# Editing an antibody against a LigA-related protein

The target is a DNA ligase LigA-related protein from Heyndrickxia sporothermodurans, possibly a single domain of it. The site is mostly helical, with adjoining loops, and mixes charged and hydrophobic side chains.

Target sequence: MKSPDEIKTLIKRRRRQLTVHSFGYYRLNDNIIDDHTFDKWSNELVQLQQEYPELAKQVELHEYFESFDGSTGFDLPTHLPWVADVWYKLKRYMKEEV

Starting antibody Fv: VH: EVQLVQSGAEVKKPGASVKVSCKASGYTFTYYNIYWVRQAPGQGLEWIGEIETFDGYTNFNEKFKSRATLTVDTSTSTAYLELSSLRSEDTAVYYCARFGSFSYWGQGTLVTVSS VL: DIQMTQSPSSLSASVGDRVTITCKASQNINRLLAWFQQKPGKAPKGLIYSASKLQSGVPSRFSGSGSGTDFTLTISSLQPEDFATYYCQQDFGSTSTFGQGTKVEIK

Folding the sequences together gives this model.
């Protein structure tokens, strides 16, 4: 039902989300989302990558996620420069709403 | 405190549409999905769909996909369910909910579909 | 679509009884399984999330176990306020599905 482009967009979104929130959790001991949400996104991404392996290979961060089984975000590429930037933008948004 | 407050009861004729609102308060609305669940009289809980409130990404129960629309207005922290082409079997209490390490349910909205 | 099957559909029990309700998923859902309690005329109330984690304010007589496809809700000593209908819910990935419910009645 979903087009190849829609599938790739979702894979990209989940890879980026899991990386950003792993940065907060492992580098800062801080959370924006709860563990339920993280696990749900992790399970969905693993399922998408198993169902559409050829599309998953075309999406950014593939080298970091090809062995991702949803068990932990510890080894995700939280060192990439854009990750911290996105995290702090999300924290600023959350602070201004609270 | 977290609250999900829904719009009031609706009475509709077959073939009409209904739009139920769910206003959230007490938490950061854009960080949590809103789920829509219904319960027909004397029946169990049936998931309709869910929406990621940050960007409006939706997933649906295939049963409802052709007739249900989920939207959000982040400026008012309000989620909406619209169900079209109503039938008598759509008579139910419609709930919005937030699930996770905490669960919160709206009070429910009775939608009655009768000729 | 992931189907959730609860057993039993109903049961009768006395205050003080140990009650066990099971839920089976049609495929692996890891631990993304929640339990809800519902009394007539009220919205459901969360009891357990992530298969075994107790929600805040829920009495410790409630417990959950399982992973994969087989899950259990246990009430160690049934109280008068526990007579209700119980639902399991999977929230594994892109879909969510409820079991058909288990009605716990006074014997």
């Amino acid at each position: 039902m979903k087009s190849p482009d829609e599938i790739k967009t979702l894979i990209k979104r989940r890879r980026r989300q899991l990386t950003v929130h792993s940065f907060g959790y492992y580098r800062l001991n801080d959370n924006i989302i709860d563990d339920h949400t993280f696990d749900k996104w992790s399970n969905e991404l693993v399922q998408l990558q198993q169902e559409y392996p050829e599309l998953a290979k075309q999406v950014e961060l593939h080298e970091y996620f090809e062995s991702f089984d949803g068990s932990t975000g510890f080894d995700l590429p939280t060192h990439l420069p854009w990750v911290a930037d996105v995290w702090y933008k999300l924290k600023r948004y959350m602070k201004e709403e609270v | 405190e977290v609250q999900l407050v829904q719009s009031g009861a609706e009475v509709k004729k077959p073939g009409a549409s209904v739009k139920v609102s769910c206003k959230a308060s007490g938490y950061t609305f854009t960080y949590y999905n809103i789920y829509w669940v219904r319960q027909a009289p004397g029946q169990g809980l049936e998931w309709i769909g869910e929406i990621e409130t940050f960007d409006g990404y939706t997933n649906f129960n295939e049963k409802f996909k052709s007739r249900a629309t989920l939207t959000v207005d982040t400026s008012t922290s309000t989620a909406y369910l619209e169900l079209s082409s109503l039938r008598s079997e759509d008579t139910a209490v419609y709930y919005c909910a937030r699930f996770g390490s905490f669960s919160y349910w709206g009070q429910g909205t009775l939608v009655t579909v009768s000729s | 679509d992931i189907q959730m099957t609860q057993s039993p559909s109903s049961l009768s029990a006395s205050v003080g009884d140990r009650v066990t309700i099971t839920c089976k998923a049609s495929q692996n859902i890891n631990r993304l399984l929640a339990w809800f309690q519902q009394k007539p005329g009220k919205a459901p109330k969360g009891l357990i999330y992530s298969a075994s984690k107790l929600q805040s304010g829920v009495p410790s007589r409630f417990s959950g176990s399982g992973s994969g496809t087989d899950f259990t809700l246990t009430i160690s000593s049934l109280q008068p306020e526990d007579f209700a209908t119980y639902y399991c819910q999977q929230d594994f990935g892109s879909t969510s599905t409820f079991g058909q419910g288990t009605k716990v009645e006074i014997k």

Numbering runs sequentially along each chain. Nothing here was made or tested; all structures and binding effects are computed. Each mutant is compared with the baseline, the best design so far.

## Heavy Y31W, F99E; light S50N, F92M

Problem: How do these aromatic and polar swaps fare?

Solution: The mutant is predicted to bind far more weakly. Heavy Y31 originally packs against target I32 and M94, and light F92 against target N43. No reliable pose emerges, leaving the cause unclear.

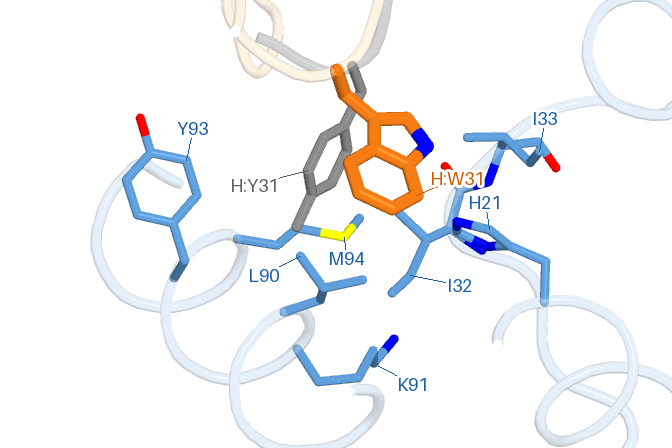
Heavy Y31W overlaid on the earlier pose near target I32, L90 and M94, with the old side chain gray, the new orange and the target blue. Only one of the repeated predictions is pictured each time, with dashes for its possible hydrogen bonds; the description keeps to bonds found in a majority of the models.

## Heavy Y31D, E52L, G100D; light S94E

Problem: What if acidic groups are redistributed?

Solution: The result is a large predicted loss. The mutant cannot be placed confidently, but leucine cannot reproduce heavy E52's salt bridges to target R13 and R14.

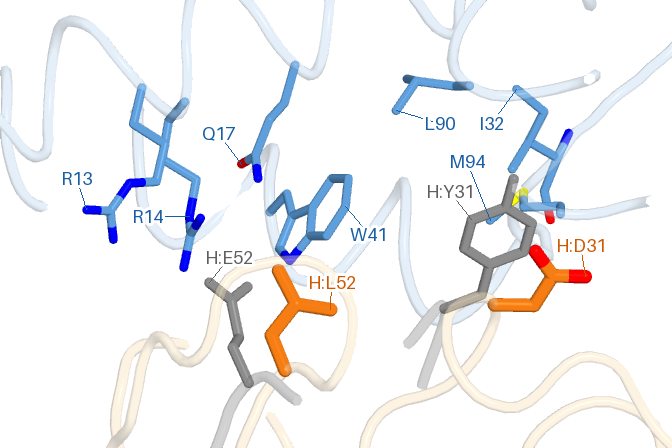
Heavy Y31D and E52L near target R13, R14, I32 and M94.

## Heavy E52L, D55W

Problem: Can hydrophobic residues replace two CDR-H2 acids?

Solution: This is predicted to impair binding severely. The new pose is uncertain; plausibly, target R13 and R14 miss their salt-bridge partners.

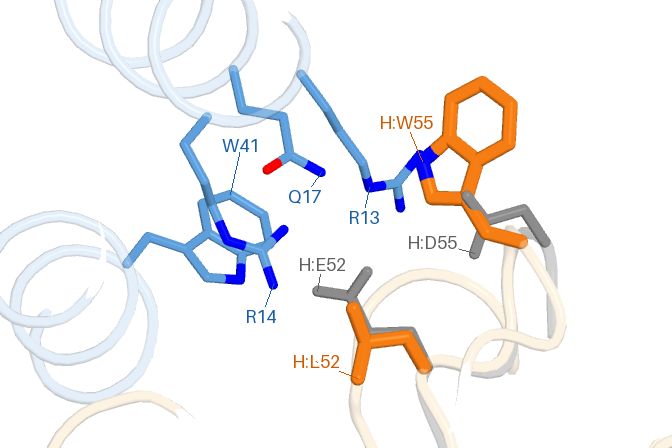
Heavy E52L and D55W overlaid on the earlier pose near target R13 and R14.

## Heavy T28H, Y31K

Problem: What do histidine and lysine do in CDR-H1?

Solution: The mutant is predicted to bind more tightly. Where threonine only grazed the target, heavy H28 packs against M94, E97 and V98 and hydrogen-bonds to M94's backbone. Heavy K31 shifts a hydrogen bond from the backbone of target L90 to that of I32 and adds packing with I33. Either could help, and both enter the baseline.

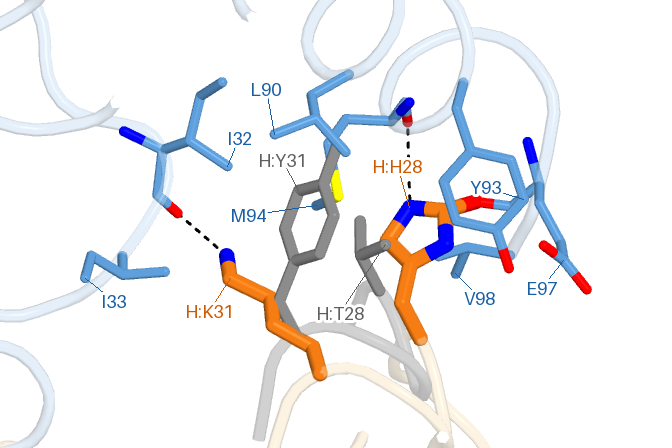
Heavy Y31K and T28H near target I32, I33, M94 and V98.

## Heavy H28Y, E52L; light Y49K, S94Y

Problem: How does the baseline take new tyrosines, a leucine and a framework lysine?

Solution: By the model, it becomes far less likely to bind. No dependable pose is found, though heavy H28's hydrogen-bonding ring and E52's charge are both gone.

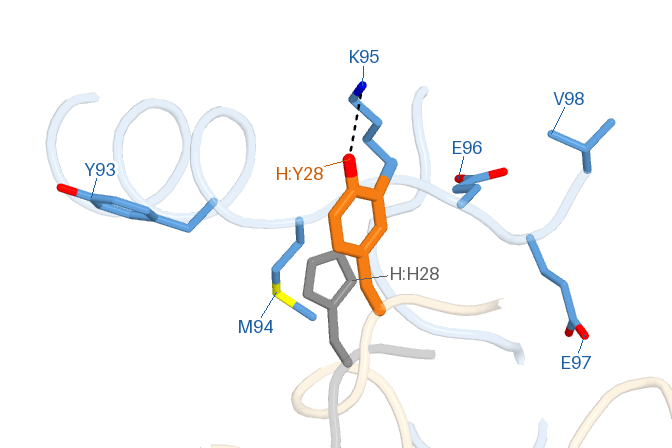
Heavy H28Y near target M94, E97 and V98.

## Heavy Y35W, G100R; light L32I, F92Y

Problem: What happens when several residues around target H36 change?

Solution: A large loss is predicted. Heavy Y35 and G100 previously only brushed H36. Bigger replacements might crowd it, but there is no trustworthy pose to check.

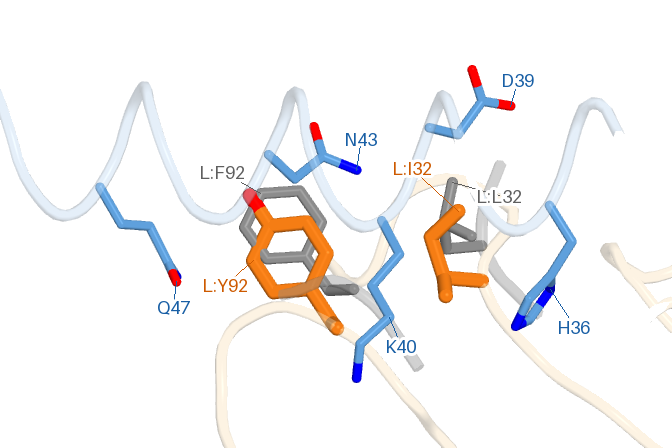
Light F92Y and L32I near target H36, D39 and N43.

## Heavy E50D, S101W

Problem: How do a shorter acid and a bulkier CDR-H3 perform?

Solution: Predicted binding is much weaker. Heavy D50 loses the salt bridge to target K40, probably for lack of reach. Heavy W101 trades serine's hydrogen bonds with target D34 for packing against D35.

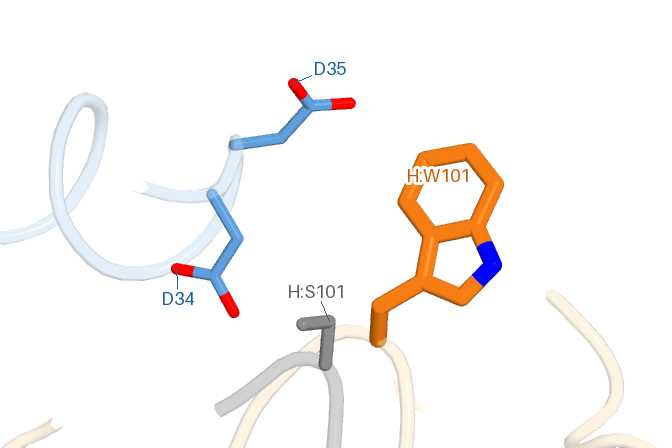
Heavy S101W near target D34 and D35.

## Heavy Y35N, N59G

Problem: Can two residues with slight contacts shrink?

Solution: The edits are predicted to impair binding greatly. Both positions lose touch with the target, and light F92's backbone hydrogen bond to target N43 disappears. Heavy Y35 may support the surrounding loops.

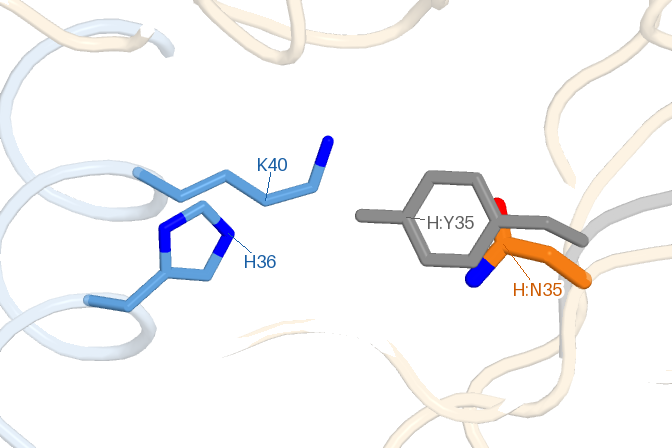
Heavy Y35N near target H36 and K40.

## Heavy T30L; light L32S

Problem: What if one chain gains a leucine and the other loses one?

Solution: The pair gives a predicted gain. Heavy L30 exchanges a hydrogen bond to target Y93 for packing against Y93, M94 and E97, a largely nonpolar surface that may suit leucine. Light S32 gives up packing with target H36 and D39. Elsewhere, heavy K31 gains a backbone hydrogen bond with target D34, and heavy E52 engages target W41. Both edits are kept.

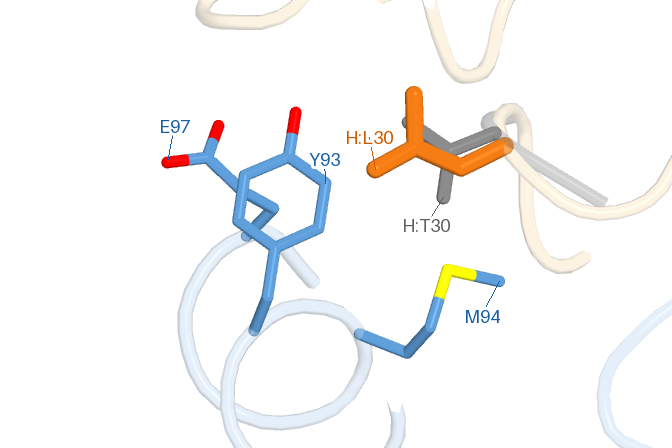
Heavy T30L near target Y93, M94 and E97, with the old binder overlaid on the new pose.

## Heavy G100Q; light F92W

Problem: What does enlarging both CDR3 loops do?

Solution: The mutant is predicted to bind much more weakly. Heavy Q100 adds packing with target D34 and H36 and a hydrogen bond to T37, while light W92 retains phenylalanine's contacts. These contacts do not explain the loss.

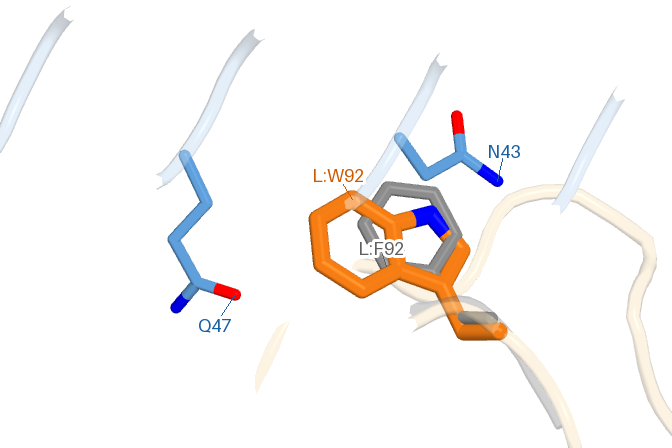
Light F92W near target N43 and Q47.

## Heavy Y35F, E52D

Problem: Do conservative swaps matter?

Solution: These bring a large predicted loss. Heavy F35 packs against target K40 but lacks tyrosine's hydroxyl. Heavy D52 keeps the salt bridge to target R14 yet loses W41, suggesting that length counts alongside charge.

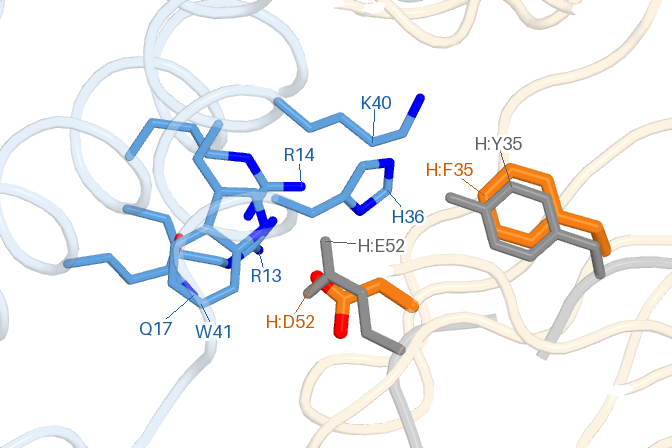
Heavy E52D and Y35F near target R14, K40 and W41.

## Heavy Y57G; light D91N

Problem: What follows from removing a ring and a charge?

Solution: Binding is far less likely, by the model. Heavy G57 abandons packing with target L10 and R13. Light N91 loses aspartate's salt bridge to target K40 and hydrogen bond to H36. New CDR-H3 contacts apparently cannot compensate.

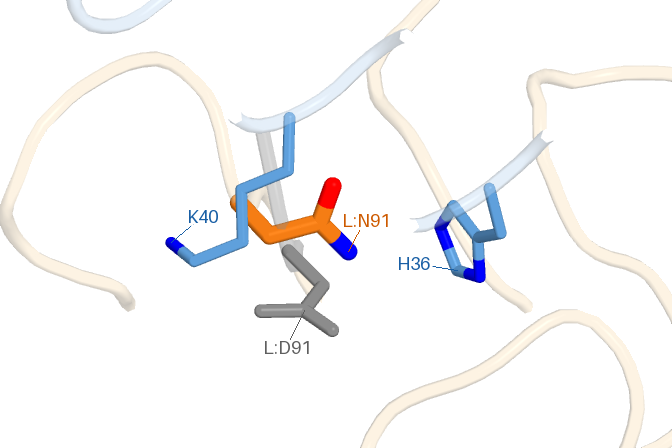
Light D91N near target H36 and K40.

## Heavy E52Q; light S32Q

Problem: How does glutamine serve at these positions?

Solution: It is predicted to impair binding sharply. Heavy Q52 hydrogen-bonds to target R14 and W41 but forms no salt bridge, a plausible cost. Light Q32, like serine, only skims the target.

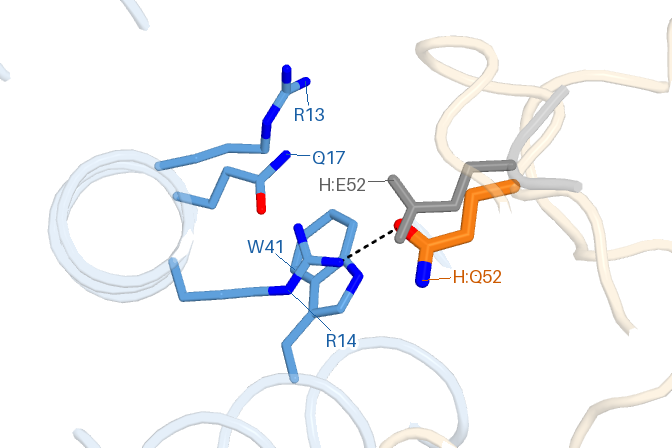
Heavy E52Q near target R14 and W41.

## Heavy L30V, E50Q, E52F; light Q27K

Problem: What about a smaller hydrophobe, fewer acids and an added lysine?

Solution: The predicted loss is large. Heavy V30 retains only target M94, and light K27 makes no lasting contact. Heavy Q50 and F52 replace salt bridges to target K40 and R14 with hydrogen bonding and packing, probably a poor trade beside positive charges.

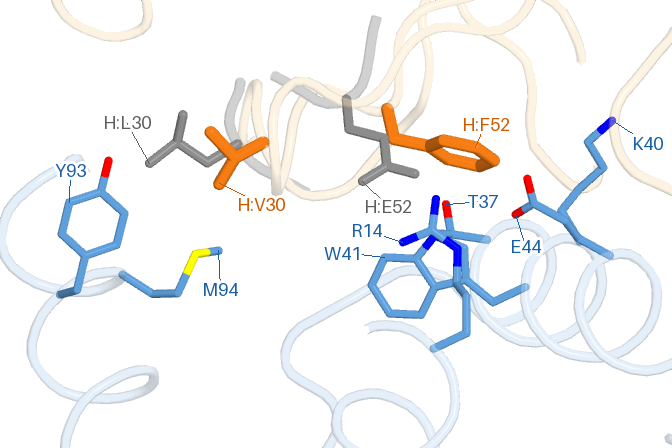
Heavy E52F and L30V near target R14, K40, W41 and M94.

## Heavy H28T, N33I, F54I; light G93T

Problem: How do branched side chains fare?

Solution: Together they are predicted to improve binding. Heavy I33 packs against target T37 and K40, which asparagine only grazed. Light T93 exchanges a backbone hydrogen bond to target K40 for packing with N43 and E44. That new packing may outweigh the contacts heavy T28 and I54 surrender around target M94. All four edits join the baseline.

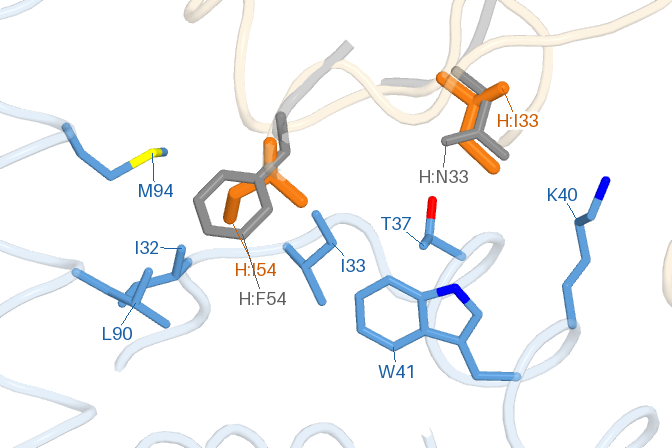
Heavy F54I and N33I near target T37, K40 and L90.

## Heavy G100N; light S32I

Problem: What if two small residues grow?

Solution: Much weaker binding is predicted. Heavy N100 packs against target H36, while light I32 only brushes it. The contacts offer little explanation; the loop may need glycine's flexibility.

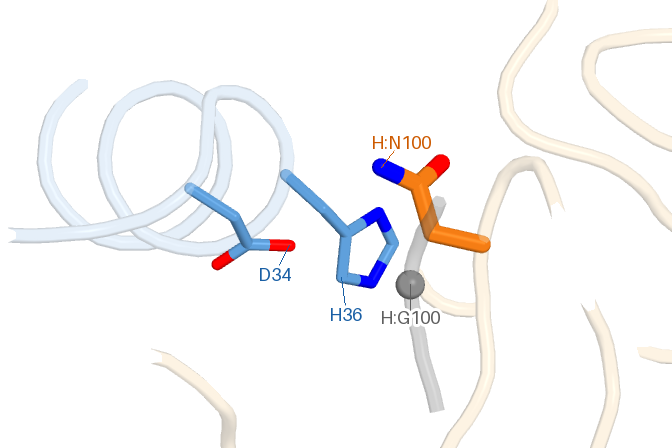
Heavy G100N near target D34 and H36.

## Heavy Y32K, I33Q

Problem: What does a more polar CDR-H1 do?

Solution: The mutant is far less likely to bind, by the model. Heavy K32 turns packing with target D34 into a salt bridge. However, heavy Q33 loses the packing against target T37 and K40, and heavy K31 loses its hold on D34, possibly outweighing the bridge.

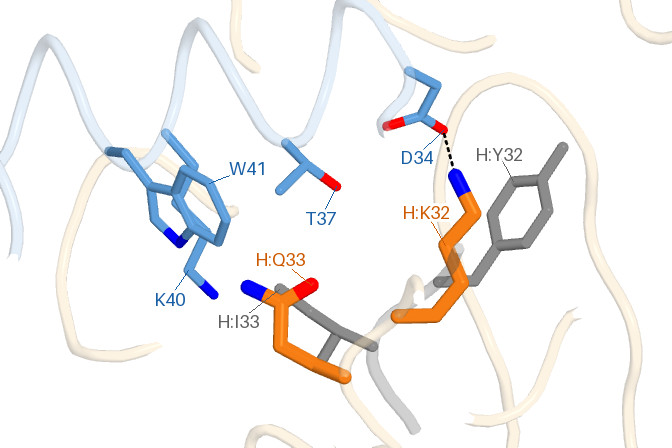
Heavy I33Q and Y32K near target D34, T37 and K40.

## Heavy Y32E, G100T

Problem: How do glutamate and threonine behave beside target D34?

Solution: The pair is predicted to bind more weakly. Both pack against D34, and heavy E32 hydrogen-bonds to its backbone, but the neighbouring acids may repel. Heavy K31's backbone bond to D34 also disappears.

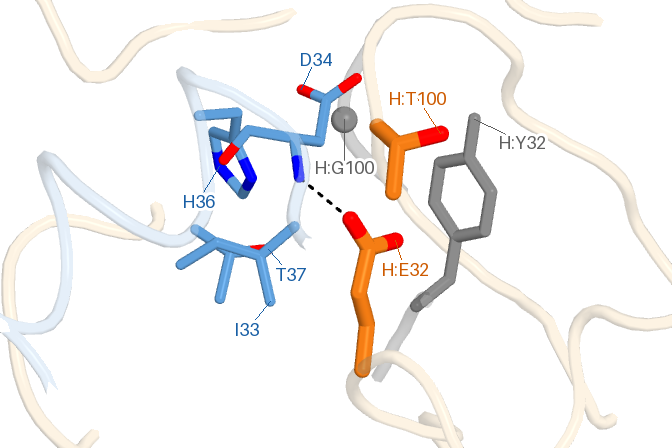
Heavy Y32E and G100T near target I33, D34 and H36.

## The final design

The best design carries heavy T30L, Y31K, N33I and F54I with light L32S and G93T; heavy position 28 is threonine again. It has a confidently modelled interface and is predicted to bind far more tightly than the start.

Final sequence: VH: EVQLVQSGAEVKKPGASVKVSCKASGYTFLKYIIYWVRQAPGQGLEWIGEIETIDGYTNFNEKFKSRATLTVDTSTSTAYLELSSLRSEDTAVYYCARFGSFSYWGQGTLVTVSS VL: DIQMTQSPSSLSASVGDRVTITCKASQNINRSLAWFQQKPGKAPKGLIYSASKLQSGVPSRFSGSGSGTDFTLTISSLQPEDFATYYCQQDFTSTSTFGQGTKVEIK

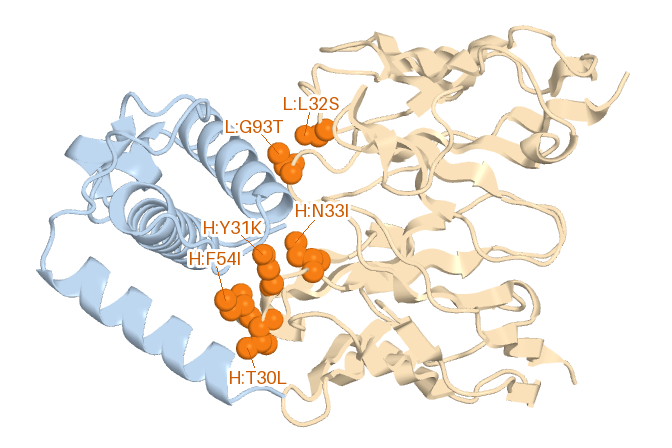
The final complex, with the target pale blue, the binder pale orange and side chains that differ from the start as orange spheres.

## What this target wants

Because edits came in groups, individual roles are inferred. The predictions favor acids facing the target's positive charges: heavy E50 and light D91 at K40, heavy E52 at R14 and heavy D55 at R13. Glutamate's reach seems useful at heavy 50 and 52.

Around these, they favor hydrophobic packing: heavy L30 at target Y93 and M94, heavy I33 at T37 and K40, heavy I54 at L90, and heavy Y57 at L10 and R13. Heavy K31 and Y32 hold target D34, heavy Y35 hydrogen-bonds to K40, and light F92 and T93 cover N43.

The predictions argue against neutralizing or shortening those acids, replacing heavy Y35 or adding a side chain at heavy G100. Every mutant that did so is predicted to bind more weakly, even when it gained contacts.